# Reshaping an antibody interface on a Deinococcus immunity protein

An arginine projects from a helix of the target, immunity protein 8 of a Deinococcus polymorphic toxin system, into a cluster of glutamates on an antibody Fv. Every structure and outcome described here comes from computation, and none from measurement.

Target sequence: MIAELKLISLADHSSFESFVPEYPLDFGVDLRLYIGEVGGDASDSFSLTVCSPDWLRRECASQGFVWRWDLLIVEEFNRVEIVQVLQRMVSRCVGETWDIVVAQLARRMQWEFDTYA

Starting Fv: VH: EVQLVESGGGLVQPGGSLRLSCAASGFTFGKFEMNWVRQAPGKGLEWVGEIESKSFDYTTHYAESVKGRFTISRDDSKNSLYLQMNSLKTEDTAVYYCARYHPLSSPKLTEEEKEMPWGQGTTVTVSS VL: DIVMTQTPLSLSVTPGQPASISCKSSQSLVFLNIDNNLNWVLQKPGQSPQRLIYEVSKRESGVPDRFSGSGSGTDFTLKISRVEAEDVGVYYCMQTLYFLTFGQGTKLEIK

This is the structural model for those sequences.
Amino acid sequence: MIAELKLISLADHSSFESFVPEYPLDFGVDLRLYIGEVGGDASDSFSLTVCSPDWLRRECASQGFVWRWDLLIVEEFNRVEIVQVLQRMVSRCVGETWDIVVAQLARRMQWEFDTYA
Amino acid sequence: EVQLVESGGGLVQPGGSLRLSCAASGFTFGKFEMNWVRQAPGKGLEWVGEIESKSFDYTTHYAESVKGRFTISRDDSKNSLYLQMNSLKTEDTAVYYCARYHPLSSPKLTEEEKEMPWGQGTTVTVSS
Amino acid sequence: DIVMTQTPLSLSVTPGQPASISCKSSQSLVFLNIDNNLNWVLQKPGQSPQRLIYEVSKRESGVPDRFSGSGSGTDFTLKISRVEAEDVGVYYCMQTLYFLTFGQGTKLEIK
């Protein structure tokens, strides 16, 4: 089976298509990805943050460090590029079972049924 | 000048093996996905497989007709792409091309980097 | 698998006349409102393939402006406004949404 990105929303479930950051070179946005099997109707939700280097600099300055695995860092906000990167990463996750596919996805994003401190 | 040069083609018997190479120059090789595409005599173009850049974990994918028999690899330090072909069949007879591809519509790409250059091809003949 | 179907498979054109090639995909190539996954490739006699059009309608560097691409979703068209002798060869549409898949090719010949 192959993973397919079905839908992207903001973490608050509002539209990603209408999202425009105030500063394209200095932003951070929490996304929710709905991912399921190619040809299927069901999906699980996954989350990650897409951000710029300047956003990371401020997070690091505020907390002293950033220790995350669920980040996609881009130079500048570009909706088409962000969607293409996410689709490309997702569509390359393949396996015999959904659990095998999820294990690959979870290397880059937070799965809705996975929780840790 | 961007160049892709395939080599390693030749005549092999069914069940044999052959390794093709694609030498790249004139661009940052590691930035790009690489593809193998073949063309049987008198036939159209057929995708063989891909290998992603490091940014997508060097992941490989193959057409069903070659899965399990062919292995794509790359060496970014040598600007080289490889195709290992095992258990060759007569239907694998074709000209094999390597092609550079960038999957993203990024404004950070130069006009040259948006292009999809192809090599000249190398011929593989599988016959008894 | 995405199947790409071209029509016609062969085309004979008088020099200076227009030509049009159709390509249909078995499924929509639009992904989350992004419709840029269709390309056109030309293989001239005795040569390697070369991409002419990417992202549906954008010309590769050095491609004459008599070549234009259009379409969306499942239906795409390559047009040559005035065919020249150097335009002979086989034209393939190529999708890039899920790996690469080529159409059967359209052989363009001069009458």

That arginine is Arg88, and Arg92 lies a helical turn away. Antibody residues are marked heavy or light and numbered sequentially along each chain; their contact partners belong to the target. Each design is compared with the parent sequence, the best so far, and only an improvement replaces it.

## Heavy Ser55Leu and light Ile34Leu

Heavy Ser55 in CDR-H2 grazes Arg108, while light Ile34 in CDR-L1 rests against Val80 and Val83. Predicted binding is weaker, and both substitutions are dropped. The model finds no reliable pose, so contacts cannot explain the loss.

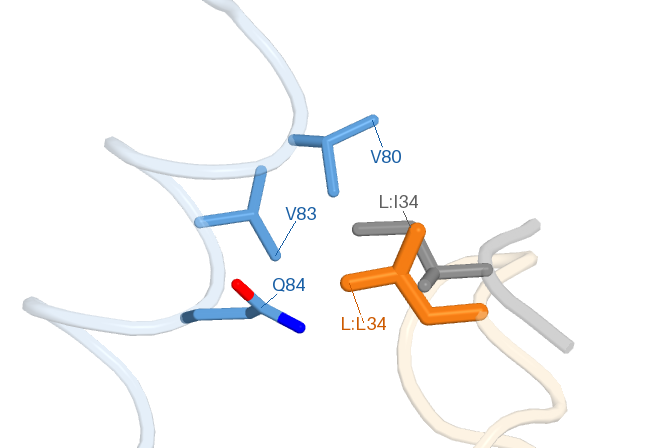
Light Ile34Leu, with the old side chain gray, the new one orange, and target Val80, Val83 and Gln84 blue. Only one of the repeated predictions is pictured each time, with dashes for its possible hydrogen bonds; the text goes by what most predictions agree on, which may be fewer bonds.

## Heavy Leu104Gln and light Phe31Val

Heavy Leu104 in CDR-H3 lies against Gln84 and Val85; light Phe31 in CDR-L1 touches Leu5, Val83 and Gln87. Computed binding goes up, making this the parent sequence.

Heavy Gln104 keeps only Gln84, and light Val31 only Gln87. Elsewhere, heavy Asp57 gains a salt bridge to Arg107 and heavy Ser55 a backbone hydrogen bond to Arg108, though other hydrogen bonds disappear. The antibody may settle differently, but this pair alone cannot show which substitution helps.

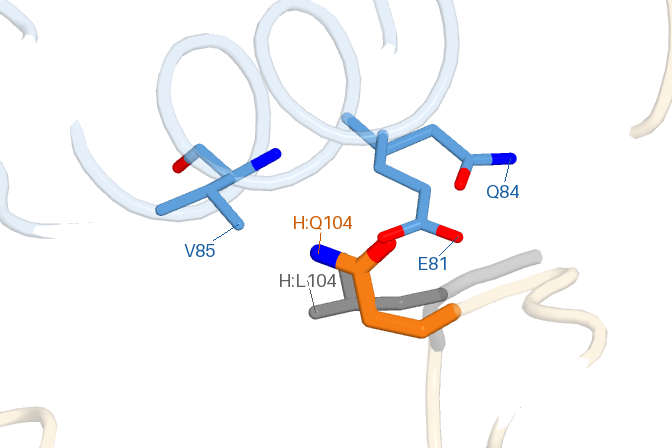
Heavy Leu104Gln beside target Glu81, Gln84 and Val85.

## Heavy Ser105Tyr and light Val31His

Heavy Ser105 in CDR-H3 makes a backbone hydrogen bond to Gln84, and light Val31 touches Gln87. The result is a predicted loss, so the parent sequence stands.

Light His31 hydrogen-bonds to the Leu5 backbone, but heavy Tyr105 only brushes Glu81 and Gln84. Either ring may be too bulky for its position.

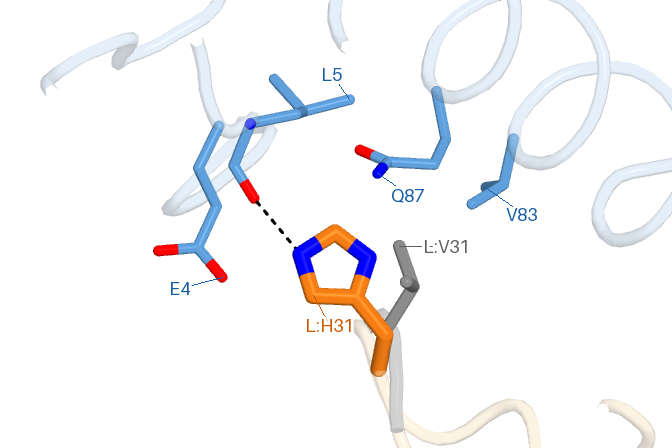
Light Val31His with target Glu4, Leu5, Val83 and Gln87.

## Heavy Gln104Leu and light Tyr98Phe

Heavy Gln104 contacts Gln84, while light Tyr98 in CDR-L3 sits against Ile2, Val38 and Ser91. Predicted binding is about the same, and the pair is not adopted.

Heavy Leu104 regains Val85. Light Phe98, lacking the hydroxyl, trades Ile2 for Glu4. The substitutions could each be neutral, or they could cancel.

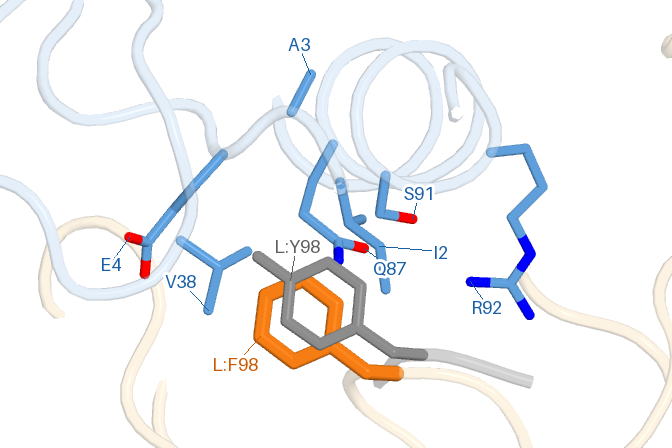
Light Tyr98Phe among target residues including Ile2, Glu4, Val38 and Ser91.

## Heavy Gln104Leu

Heavy Gln104, which touches Gln84, now returns to leucine on its own. Predicted binding is stronger, and this becomes the parent sequence.

Leucine again reaches Val85, probably a better partner for a nonpolar side chain than for an amide. The design differs from the start only by light Phe31Val, which isolates that substitution as favorable. It also suggests that light Tyr98Phe offset the leucine's benefit in the previous design.

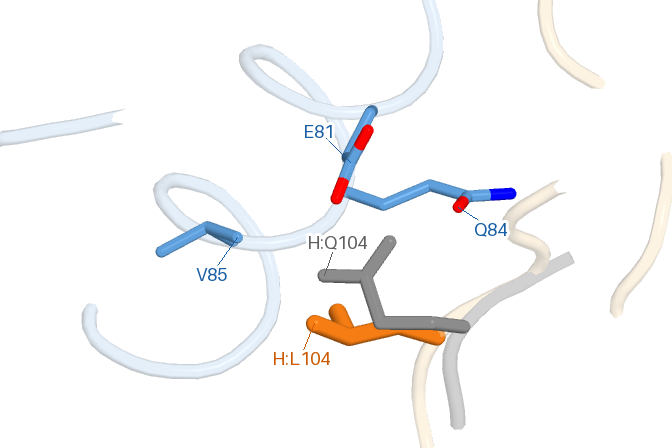
Heavy Gln104Leu next to target Glu81, Gln84 and Val85.

## Light Leu97Asp and light Phe99Gln

In CDR-L3, light Leu97 touches Gln87 and makes a backbone hydrogen bond to Arg92, while light Phe99 lies against Arg92. Computed binding goes down sharply, and neither substitution is kept.

Neither new residue holds a lasting target contact, and light Tyr98 between them loses Val38 and Ser91. The polar replacements probably remove the nonpolar surface that seats this loop on the helix.

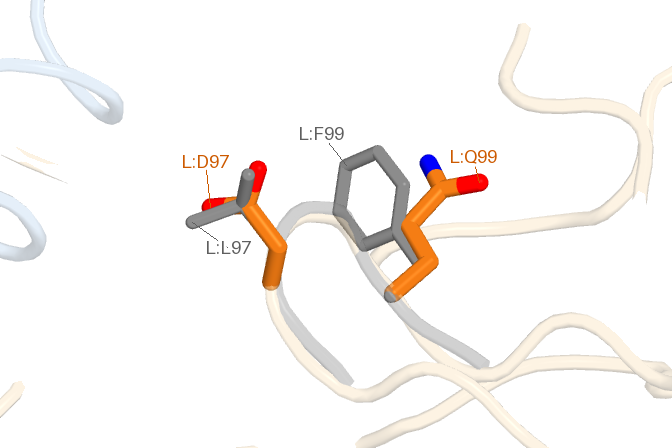
Light Leu97Asp and Phe99Gln, with the previous binder overlaid on the new pose and no target residues drawn.

## Heavy Glu50Arg and light Phe99Tyr

Heavy Glu50 in CDR-H2 forms salt bridges with Arg88 and Arg92, and light Phe99 flanks Arg92. A large predicted loss follows, leaving the parent sequence in place.

There is no trustworthy pose to inspect. Repulsion between the new arginine and the target's arginines is plausible, though the added tyrosine hydroxyl may contribute.

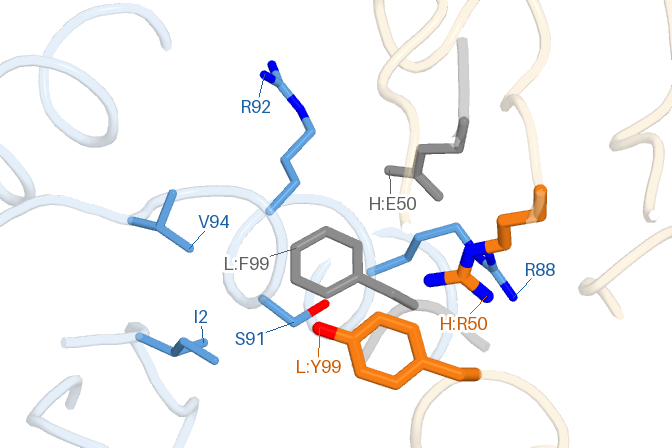
Light Phe99Tyr and heavy Glu50Arg with target Ile2, Arg88, Ser91, Arg92 and Val94.

## Heavy Pro103Phe and light Leu32Glu

Heavy Pro103 in CDR-H3 touches Arg88; light Leu32 in CDR-L1 nestles among Leu5, Leu7, Ile8 and Val83. By the model, this design is more likely to bind, and both substitutions enter the parent sequence.

Heavy Phe103 spans Gln84, Val85 and Arg88, taking over Val85 from heavy Leu104. Light Glu32 still touches Leu7, Ile8 and Val83, and adds a hydrogen bond to the Ile8 backbone and a backbone hydrogen bond to Arg79. Broader packing and new polar contacts may both help, but their effects cannot be separated.

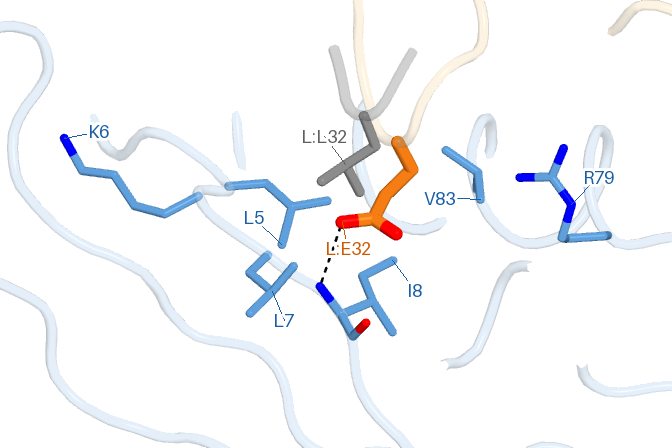
Light Leu32Glu with target Leu5, Lys6, Leu7, Ile8, Arg79 and Val83.

## Light Tyr98Pro

Light Tyr98 covers Ile2, Val38 and Ser91. With proline there, predicted binding is weaker, so tyrosine stays.

Light Pro98 retains Ser91 and gains a backbone hydrogen bond to Arg92, but no longer reaches Ile2 or Val38. Uncovering that nonpolar patch likely outweighs the new bond, and proline may also constrain the loop.

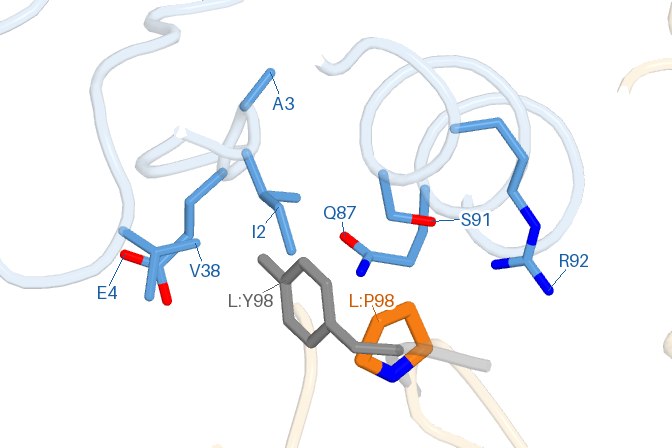
Light Tyr98Pro near target residues including Ile2, Val38, Ser91 and Arg92.

## Heavy Glu50Gln and heavy Ser106Tyr

Heavy Glu50 pairs with Arg88 and Arg92, and heavy Ser106 in CDR-H3 hydrogen-bonds to Glu81. Computed binding goes down, and the design is set aside.

Neutral heavy Gln50 offers only a hydrogen bond to Arg92, while heavy Tyr106 scarcely meets Glu81. Both the missing charge and the missing serine bond could matter.

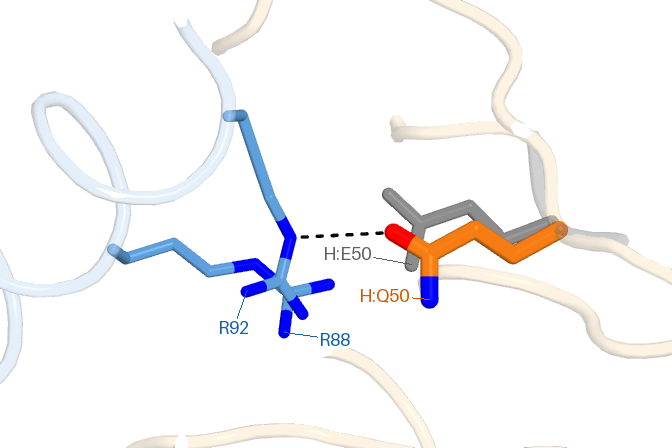
Heavy Glu50Gln facing target Arg88 and Arg92.

## Light Val31Tyr

Light Val31 rests on Gln87. Tyrosine makes the antibody less likely to bind, by the model, and valine is retained.

Light Tyr31 adds contacts with Leu5 and Val83 and a hydrogen bond to the Leu5 backbone, yet neighboring light Glu32 loses Leu7. Together with the phenylalanine and histidine designs, this suggests that a ring here compromises the surrounding fit despite touching more of the target.

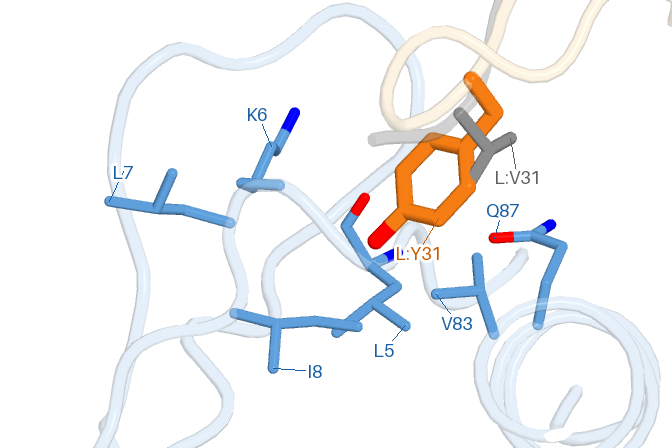
Light Val31Tyr alongside target residues including Leu5, Leu7, Val83 and Gln87.

## Heavy Glu50Gln and light Asn33His

Heavy Glu50 bridges Arg88 and Arg92, while light Asn33 in CDR-L1 hydrogen-bonds to Glu17. This pair brings a predicted loss and is discarded.

Light His33 preserves the Glu17 contacts, whereas heavy Gln50 again swaps salt bridges for a hydrogen bond to Arg92. The recurring loss points toward the missing charge, although that substitution is not isolated.

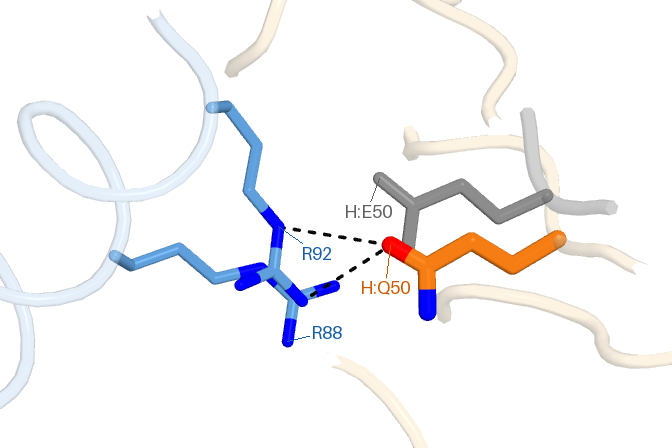
Heavy Glu50Gln with target Arg88 and Arg92.

## Heavy Glu52Asp and light Asn33Ser

Heavy Glu52 in CDR-H2 also pairs with Arg88 and Arg92, and light Asn33 contacts Glu17. Computed binding is essentially unchanged, so the parent sequence remains.

Heavy Asp52 keeps the Arg88 salt bridge but loses Arg92, and light Ser33 still hydrogen-bonds to Glu17. The shorter residues seem to preserve enough of the original chemistry.

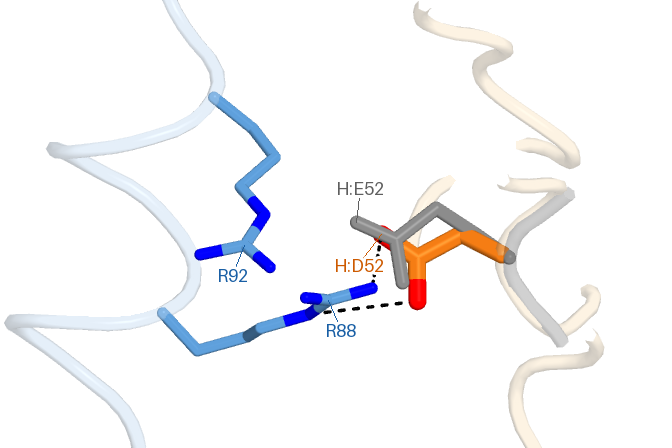
Heavy Glu52Asp beside target Arg88 and Arg92.

## Heavy Glu52Asp and light Phe99Asp

Heavy Glu52, partner to both arginines, is shortened again, while aspartate replaces the light Phe99 ring against Arg92. Predicted binding is weaker, and neither change carries forward.

Heavy Asp52 reaches both arginines this time, but light Asp99 makes no stable target contact, and heavy His61 loses its hydrogen bond to the Arg92 backbone. Removing the ring is the likelier cause: an acid near an arginine need not form a salt bridge.

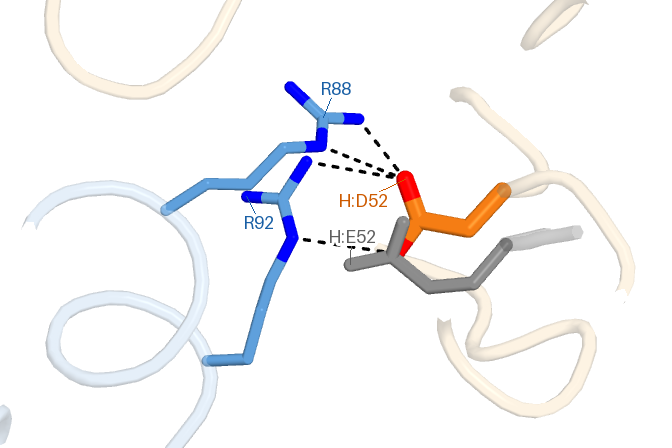
Heavy Glu52Asp shown with target Arg88 and Arg92.

## Light Ile34Val

Light Ile34 leans on Arg79, Val80 and Val83. Trimming it to valine leaves predicted binding about level, and isoleucine stays.

Light Val34 loses Arg79 but holds both target valines, suggesting that this nonpolar patch is the contact that matters.

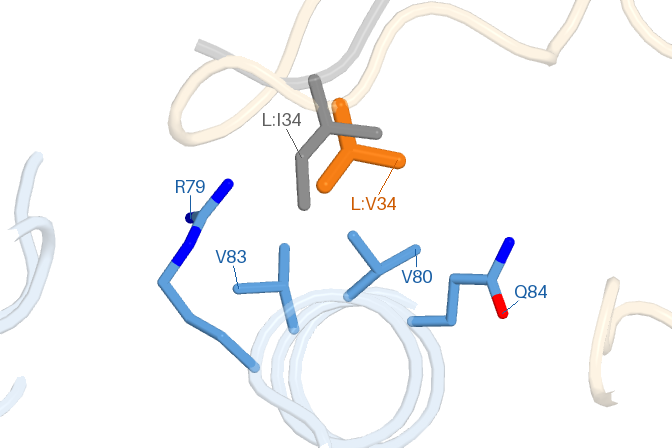
Light Ile34Val near target Arg79, Val80, Val83 and Gln84.

## Heavy Phe103Trp and heavy Ser106Lys

Heavy Phe103 covers Gln84, Val85 and Arg88, and heavy Ser106 hydrogen-bonds to Glu81. Computed binding goes down, so the parent sequence is kept.

Heavy Trp103 keeps those partners and adds a backbone hydrogen bond to Gln84. Heavy Lys106 only skims Glu81 despite its complementary charge. The lost serine bond may be responsible, though tryptophan's bulk cannot be excluded.

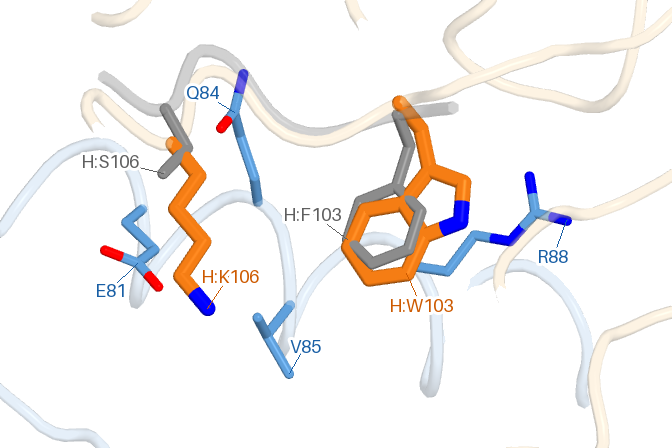
Heavy Phe103Trp and Ser106Lys with target Glu81, Gln84, Val85 and Arg88.

## Heavy Phe103Ile and heavy Leu104His

Heavy Phe103 lies across Gln84, Val85 and Arg88, while heavy Leu104 touches Glu81 and Gln84. The outcome is a predicted loss, and both substitutions are dropped.

Heavy Ile103 contacts the same residues, but heavy His104 merely grazes Gln84. As with glutamine earlier, a more polar residue at heavy 104 seems to fit less well than leucine, although losing the phenyl ring may also count.

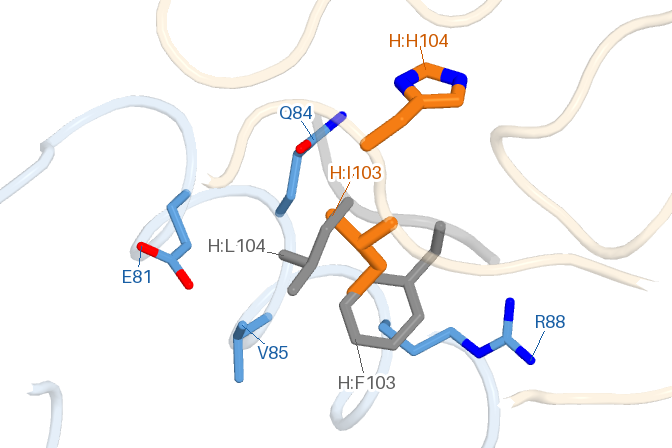
Heavy Phe103Ile and Leu104His beside target Glu81, Gln84, Val85 and Arg88.

## The resulting antibody

The best design combines heavy Pro103Phe with light Phe31Val and Leu32Glu. Its predicted binding is far stronger than that of the start, and its interface is modelled with confidence.

Final Fv: VH: EVQLVESGGGLVQPGGSLRLSCAASGFTFGKFEMNWVRQAPGKGLEWVGEIESKSFDYTTHYAESVKGRFTISRDDSKNSLYLQMNSLKTEDTAVYYCARYHFLSSPKLTEEEKEMPWGQGTTVTVSS VL: DIVMTQTPLSLSVTPGQPASISCKSSQSLVVENIDNNLNWVLQKPGQSPQRLIYEVSKRESGVPDRFSGSGSGTDFTLKISRVEAEDVGVYYCMQTLYFLTFGQGTKLEIK

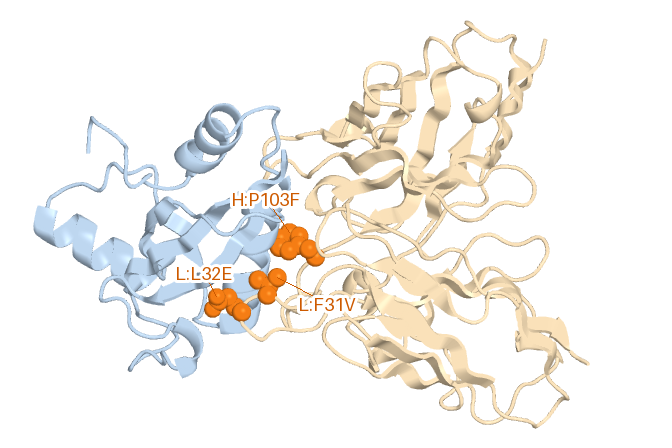
The whole final complex, with the target pale blue, the binder pale orange, and side chains that differ from the start as orange spheres.

## What this target wants

Around target Arg88 and Arg92, the predictions favor acids supported by aromatic packing. Heavy Glu33, Glu50 and Glu52 supply the charge, with aspartate apparently tolerated at heavy 52, while heavy Phe103 and light Phe99 lie against the arginines. Along the same helix, they favor leucine at heavy 104 and small hydrogen-bonding serines at heavy 105 and 106, facing Gln84 and Glu81.

On the light chain, the favored pattern is compact valine at 31, glutamate at 32 reaching the target's strand backbone, a hydrogen-bond partner for Glu17 at 33, and isoleucine or valine at 34. Light Leu97 rests on Gln87, and light Tyr98 covers Ile2 and Val38.

The predictions argue against rings at light 31 and proline at light 98. Less directly, from paired substitutions, they disfavor neutralizing or reversing the charge at heavy 50, enlarging heavy 105 or 106, and placing acids or amides at light 97 and 99.